# Designing a nanobody against a DUF2969 protein

The target is a DUF2969 domain-containing protein from Carnobacteriaceae; the sequence used may be a single domain of it. The site combines a glutamate-rich strand, the loop that follows it and a neighbouring helix.

Target sequence: MGKRNKQIEVEINETKKNTADYTELELVVRKKVIGKIMQKADGPISVEFKTGKKRTARSIDEGIQLIIEDYNLHDE

Starting nanobody: EVQLVESGGGVVQPGGSLRLSCAASGFTFSRSILYWYRQAAGIERELIASIRIRDRTAYADSVKGRFTISRDNSENTMYLQMNSLRAEDTGLYYCVKGSVIISDEGYEYNVWGQGTLVTVSS

Folding the sequences together gives this model.
Amino acid sequence: MGKRNKQIEVEINETKKNTADYTELELVVRKKVIGKIMQKADGPISVEFKTGKKRTARSIDEGIQLIIEDYNLHDE
Amino acid sequence: EVQLVESGGGVVQPGGSLRLSCAASGFTFSRSILYWYRQAAGIERELIASIRIRDRTAYADSVKGRFTISRDNSENTMYLQMNSLRAEDTGLYYCVKGSVIISDEGYEYNVWGQGTLVTVSS
Repeated sequence: MGKRNKQIEVEINETKKNTADYTELELVVRKKVIGKIMQKADGPISVEFKTGKKRTARSIDEGIQLIIEDYNLHDE
Repeated sequence: EVQLVESGGGVVQPGGSLRLSCAASGFTFSRSILYWYRQAAGIERELIASIRIRDRTAYADSVKGRFTISRDNSENTMYLQMNSLRAEDTGLYYCVKGSVIISDEGYEYNVWGQGTLVTVSS
């Protein structure tokens, strides 16, 4: 638990499963996947947390925030 | 450490062409969502082009048909080919990587290069 200028990059990577009609993003911290965001075409946005729990999100940005919030609460 | 280093900016006459490069390191280049932004004096940064996996691209209307974004995953380098340049294309051009940075000050979006200056003048 640091008290100073610690910065953590959450990489946003597309997986090899991405196609024109399917978006799948992985959020990665220190080479470890902390969550996924999935959307078929213009359909519902699905978020999968590190635990495997899933829910929907209103936007990709909301999905990112939900995963980051989950990571902060349950970080390793 | 993520690094994004732009090059290829310069002075060119209207109607001319330039090719910008962005040398990248420290991340999985081929799976990242990458962008070019530009900023003219006194104006907010403008997203002008993006490139995603399988080279899916998108462009701002202001540059569509004149600019082409591309990348070479084997060289970890992204490019912006700029043709039919106009005075209004003058500005600082940034290479940008999709990310979220978590710090004591909150969340910041994207990682930015230092920019390369393009000047279109007669």

Residues are numbered sequentially along each chain, not by an antibody scheme. At the start, binder R31 in CDR1 and V100 and I102 in CDR3 form backbone hydrogen bonds with target E14, V10 and I8, respectively. CDR2 meets target E14 and the loop beyond it, while CDR3 also covers target I68 in the helix.

All structures and binding effects described here are computed, not measured. Each trial modifies the parent sequence, meaning the best design so far, and is compared with it.

## Trial 1: R52→H and S99→N

Binder R52 in CDR2 lies against target E14 and forms a salt bridge with it, while S99 in CDR3 touches and hydrogen-bonds to target E9. Replacing them with histidine and asparagine gives a large predicted loss, and the parent sequence stays.

The variant cannot be placed reliably on the target, so its contacts are unknown. Histidine, shorter and mostly neutral, probably cannot keep the salt bridge, but either replacement could be responsible.

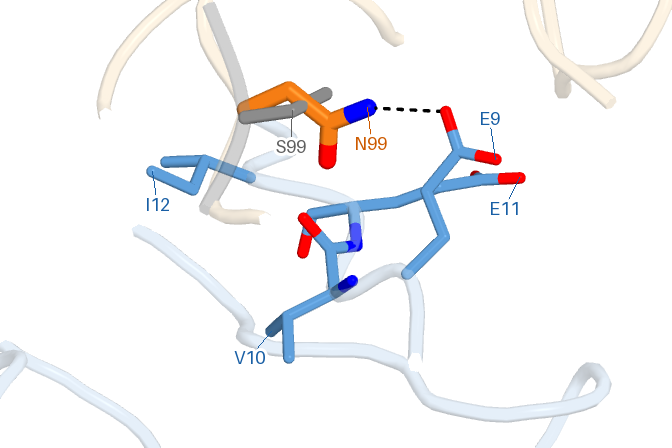
S99→N beside target E9, V10, E11 and I12, with the old side chain gray, the new one orange and target residues blue. Here and below, any dashes link polar atoms that lie close in one sampled model; the discussion ignores those that don't recur across predictions.

## Trial 2: R31→K and G98→L

In CDR1, R31 hydrogen-bonds to the backbone of target E14 and forms a salt bridge with target E26. G98 in CDR3 only grazes target I12. Together, lysine and leucine are predicted to boost binding, and both are carried forward.

K31 keeps the backbone pairing with E14 and rests on target N13, giving up the salt bridge. L98 packs against I12, and binder S99 gains a hydrogen bond to the backbone of target V10. Covering an isoleucine with leucine plausibly helps, although neither replacement is tested alone.

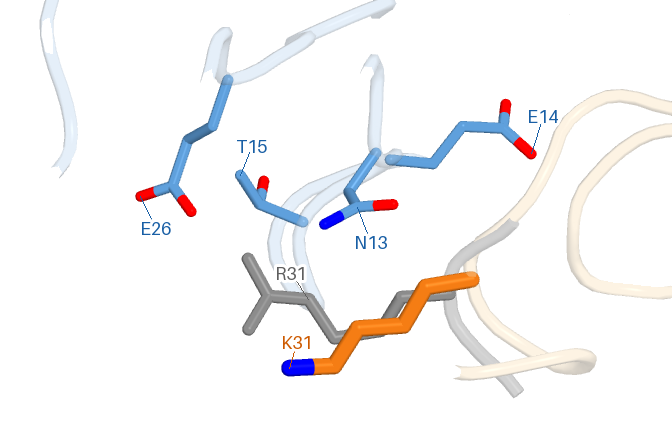
R31→K with target N13, E14, T15 and E26.

## Trial 3: I33→W and R52→H

I33 in CDR1 and R52 in CDR2 both lean on target E14. With tryptophan and histidine in their places, the predicted loss is large and neither is kept.

W33 hydrogen-bonds to E14 and also reaches target T23, L25 and I60, whereas H52 hardly meets E14. The tryptophan's extra contacts may fail to make up for the missing arginine, or its bulk may itself be a burden.

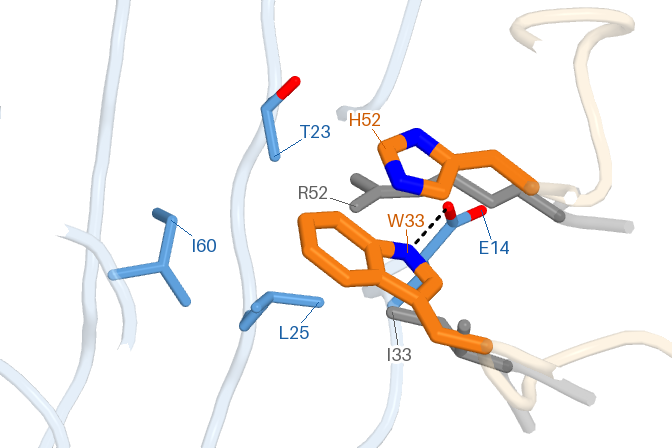
I33→W and R52→H among target E14, T23, L25 and I60.

## Trial 4: R52→S and V100→M

Serine replaces R52, which contacts target E14. Methionine replaces V100 in CDR3, which pairs with the backbone of target V10 and touches target I68. The combination is predicted to diminish binding sharply and is dropped.

No dependable bound structure emerges. Serine removes a positive charge beside a glutamate, and methionine lacks valine's strand-favoring branched shape; either could matter.

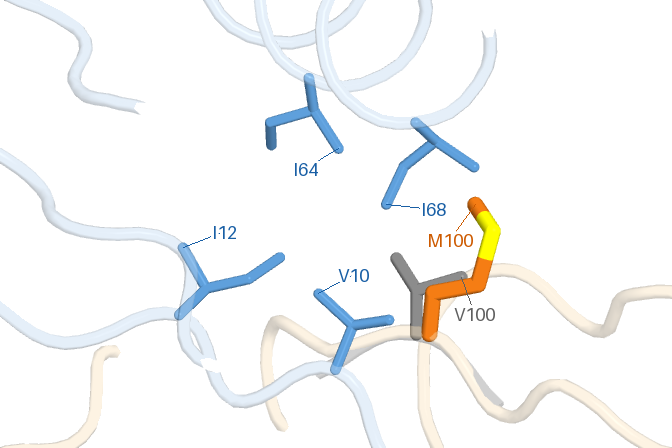
V100→M near target V10, I12, I64 and I68.

## Trial 5: I101→V

I101 sits between the two backbone-pairing residues of CDR3, with its side chain across target Q7 and E9. Shortening it to valine brings a large predicted loss, so isoleucine stays.

The variant's position on the target is uncertain, leaving no contacts to explain why one carbon matters so much. Isoleucine's extra reach may help hold this segment against the target strand.

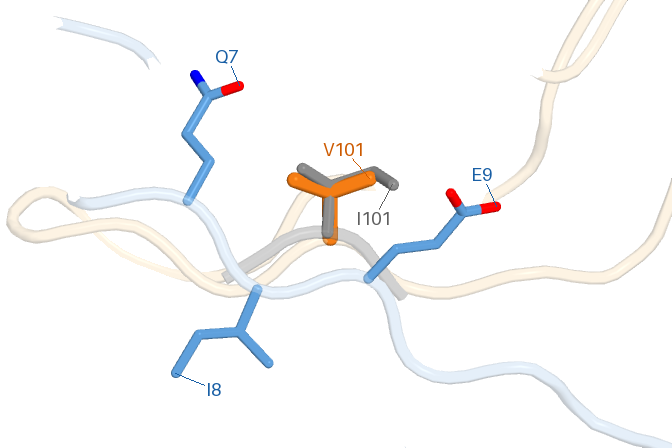
I101→V alongside target Q7, I8 and E9.

## Trial 6: I33→L and R56→I

Binder I33 touches target E14, and R56 in CDR2 hydrogen-bonds to the backbone of target T19. Leucine and isoleucine at these positions are predicted to diminish binding, leaving the parent sequence as it is.

L33 contacts both E14 and target L25, I56 rests against T19 without the hydrogen bond, and binder R52 gains one to target N18. Losing arginine's polar tip near an acidic surface may outweigh these additions, though the leucine could also contribute.

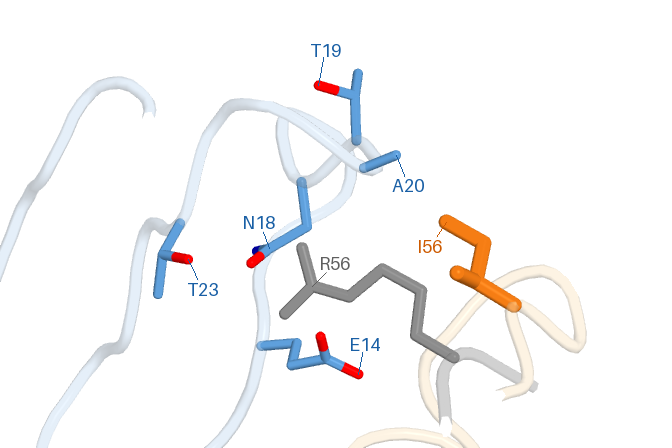
R56→I with target E14, N18, T19, A20 and T23.

## Trial 7: S32→K

S32 in CDR1 makes only marginal contact with target I12 and N13. Lysine here yields a predicted gain and joins the parent sequence.

K32 forms a salt bridge with target E11 and a hydrogen bond with N13; elsewhere, binder R56 settles against target A20. The likely benefit is that a long, positive side chain reaches polar partners too distant for serine.

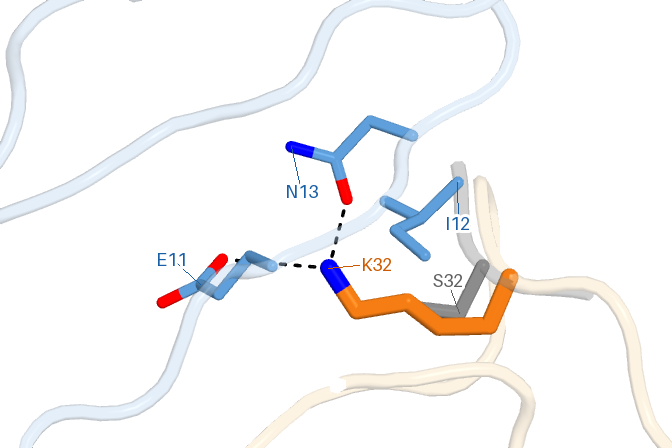
S32→K beside target E11, I12 and N13.

## Trial 8: I53→R and T57→A

Both replacements are in CDR2. I53 hydrogen-bonds through its backbone to target E14 and touches target E14 and N18, while T57 has no lasting target contact. Predicted binding is about the same, and neither replacement is adopted.

R53 retains the hydrogen bond and lies along target E14, T15 and K16; A57 remains unengaged. A bond made by the backbone can survive a side-chain exchange, which may explain the tolerance.

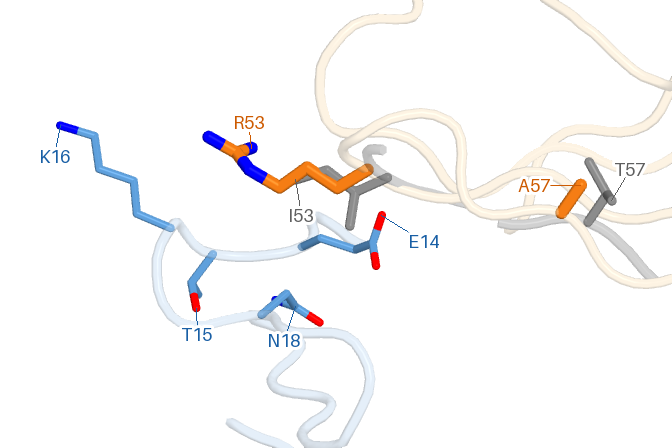
I53→R and T57→A with target E14, T15, K16 and N18.

## Trial 9: S99→W and S103→L

Two CDR3 serines become larger, hydrophobic residues. S99 hydrogen-bonds to target E9 and the backbone of target V10, and S103 just brushes target Q7. The result is a large predicted loss, so both serines remain.

There is no trustworthy model of this complex. Tryptophan might crowd the adjacent backbone pairing, but its effect cannot be separated from the leucine's.

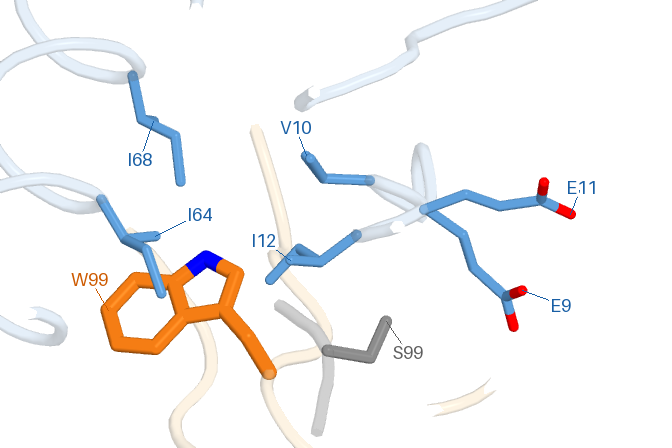
S99→W near target E9, V10, E11, I12, I64 and I68.

## Trial 10: I102→D and D104→Y

In CDR3, I102 pairs with the backbone of target I8 and nestles against target V10, I68 and Y71. D104 scarcely reaches target N5. Aspartate and tyrosine in their places are predicted to diminish binding greatly and are discarded.

D102 and Y104 make only glancing contact with target K6 and K3, respectively. Binder I101 also loses its packing on target E9, and Y107 its hydrogen bond to target N72. A charge facing a hydrophobic patch probably dislodges this part of CDR3, although the tyrosine may share the blame.

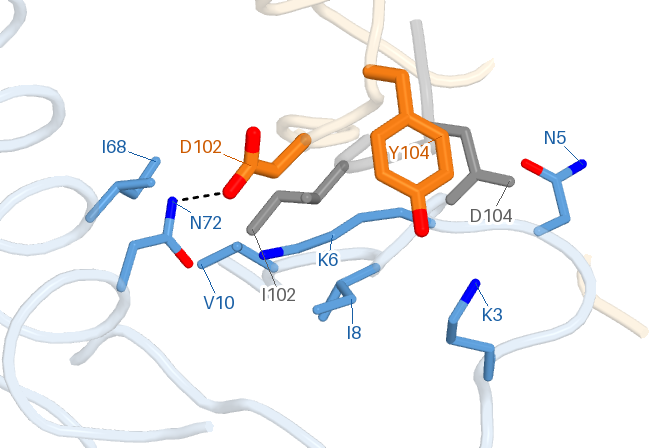
I102→D and D104→Y with target K3, N5, K6, I8, V10, I68 and N72.

## Trial 11: Y109→W

Y109 in CDR3 rests on Q65 of the target helix. Tryptophan is predicted to boost binding and is carried forward.

W109 spans target D61, I64 and Q65, suggesting that its broader ring helps by covering more of the helix. Meanwhile, binder R56 trades its contact with target A20 for a salt bridge with target E14.

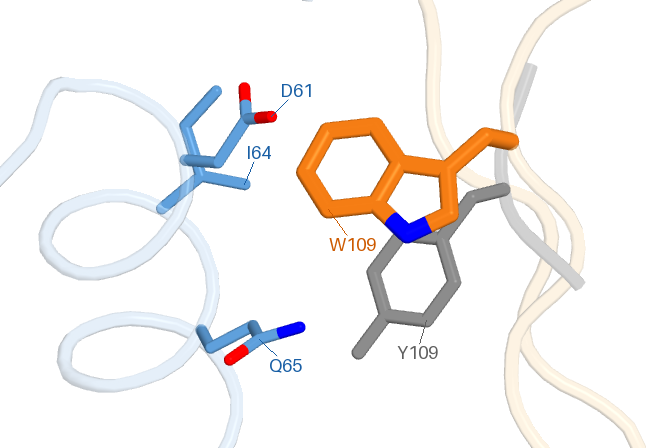
Y109→W against target D61, I64 and Q65.

## Trial 12: S99→K

Lysine replaces S99, the hydrogen-bonding partner of target E9 and of the target V10 backbone. A predicted loss follows, and the replacement is not kept.

K99 forms salt bridges with target E9 and E11. However, binder K97 switches its salt bridge from E9 to E11, and I101 no longer packs on E9. Farther away, binder I33 gains contact with target L25, and R56 a hydrogen bond to target T23. The lysine seems to compete with its neighbours for E9, so opposite charges need not bring a net benefit.

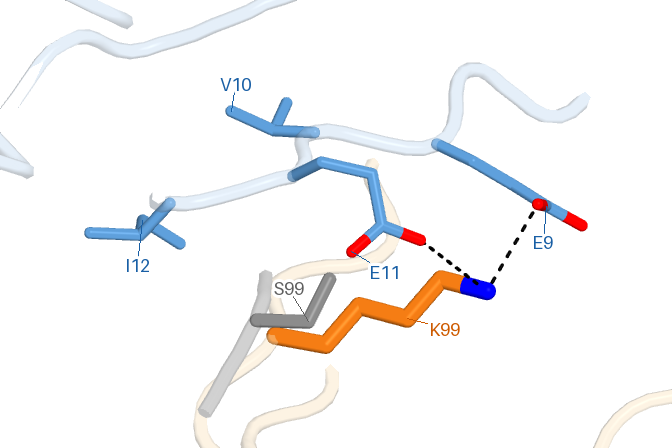
S99→K beside target E9, V10, E11 and I12.

## Trial 13: I53→H

I53 touches target E14 and hydrogen-bonds to it through the binder backbone. Histidine leaves predicted binding essentially unchanged, so the parent sequence stands.

H53 preserves both interactions and adds contact with target N18. Binder R54 loses its hydrogen bonds to the target backbone at K16 and N18, and R56 its packing on target T19. These changes may cancel, or the loop contacts may count for little.

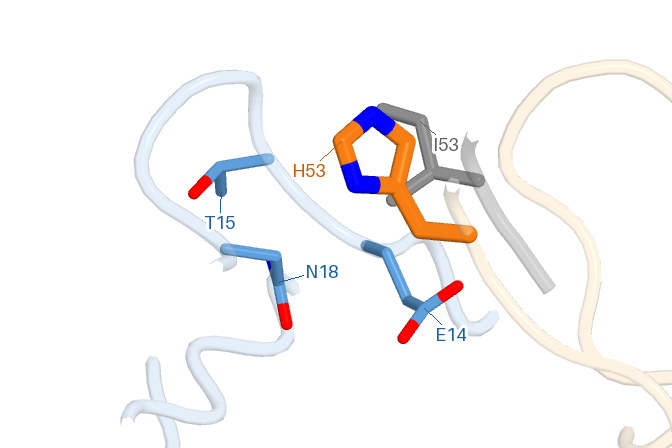
I53→H near target E14, T15 and N18.

## Trial 14: V111→L

V111, at the end of CDR3, is only just within reach of target E9. Leucine gives neither a clear predicted gain nor a loss and is not adopted.

L111 makes no consistent target contact. Binder S99 gains packing on E9 but loses its bond to target V10, and K32 loses its salt bridge with target E11. The position appears peripheral, though the contacts do not explain why those losses cost so little.

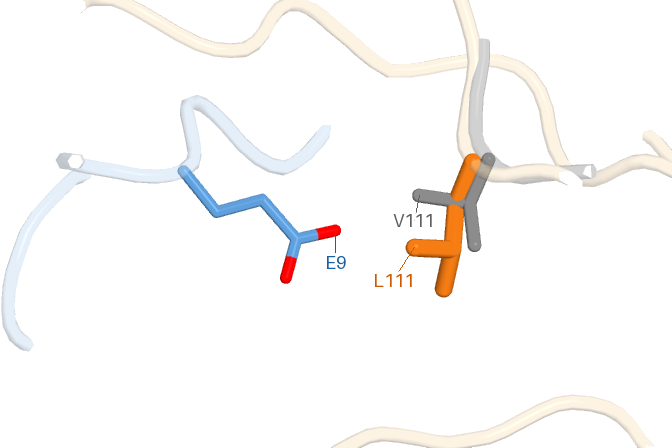
V111→L with target E9.

## Trial 15: S99→A and I102→M

S99 hydrogen-bonds to target E9 and V10, while I102 pairs with the backbone of target I8 and contacts target V10 and I68. Alanine and methionine together produce a predicted gain, and both enter the parent sequence.

A99 sits against E9 without serine's hydrogen bonds. M102 keeps the backbone pairing and spreads over target I8, V10, I68 and Y71. Flexible methionine may fit this hydrophobic patch more fully, while alanine leaves its neighbours room. Neither can be credited alone.

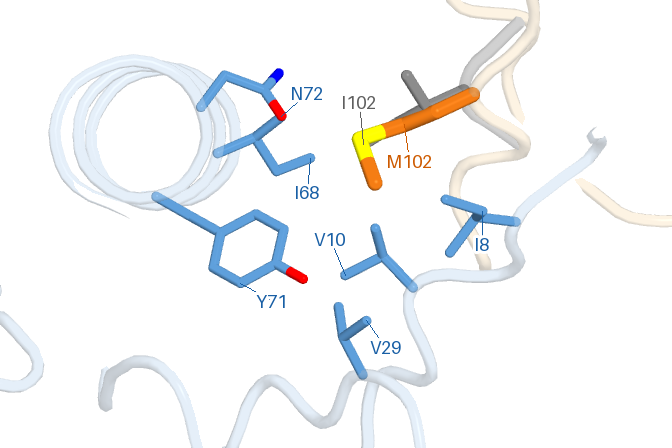
I102→M among target I8, V10, V29, I68, Y71 and N72.

## Trial 16: R54→T

R54 in CDR2 donates a hydrogen bond to the backbone of target N18. With threonine, predicted binding holds about level, and arginine is retained.

T54 instead lies against target N18 and T19, and binder R56 gains a hydrogen bond to target T23. One modest set of contacts apparently substitutes for another.

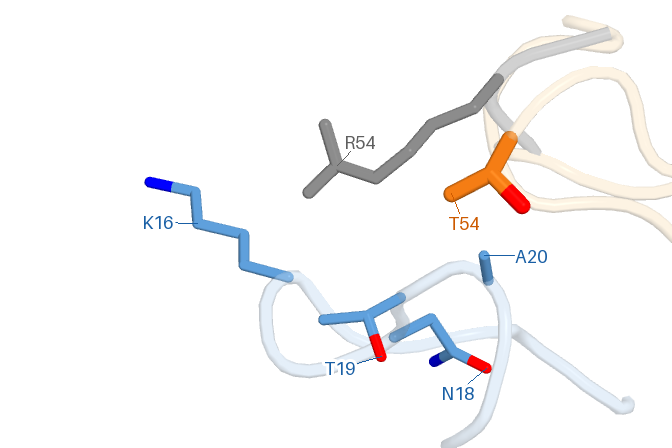
R54→T near target K16, N18, T19 and A20.

## The best design

The best design comes from trial 15 and carries R31→K, S32→K, G98→L, S99→A, I102→M and Y109→W. It shows a large predicted gain over the start, and its interface is modelled with confidence.

Final nanobody: EVQLVESGGGVVQPGGSLRLSCAASGFTFSKKILYWYRQAAGIERELIASIRIRDRTAYADSVKGRFTISRDNSENTMYLQMNSLRAEDTGLYYCVKLAVIMSDEGYEWNVWGQGTLVTVSS

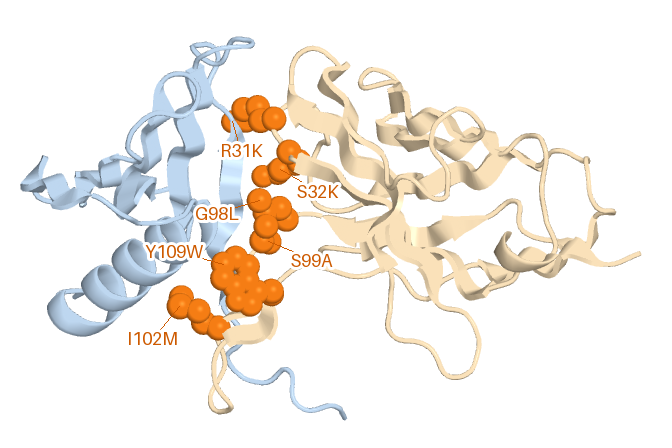
The whole final complex, with the target pale blue, the binder pale orange and side chains that differ from the start as orange spheres.

## What this target wants from a binder

The predictions favor a binder that pairs with the target strand through its backbone at positions 31, 100 and 102 and supports that pairing with hydrophobic CDR3 side chains. Binder L98 covers target I12, V100 and M102 meet the patch around target V10 and I68, and W109 covers more of the helix. Single replacements specifically support isoleucine over valine at 101 and tryptophan over tyrosine at 109. Position 99 appears to suit a small residue.

Positive charge is favored at particular places: binder K97, K32 and R52 pair with target E9, E11 and E14, respectively. Binder positions 53, 54, 57 and 111 tolerate the replacements tried, without predicted benefit.

The predictions argue against shortening I101 or adding a lysine at 99. Replacing R52 or R56, putting a bulky ring at 99 and placing a charge at 102 also look unfavorable, though each is seen only alongside a second replacement.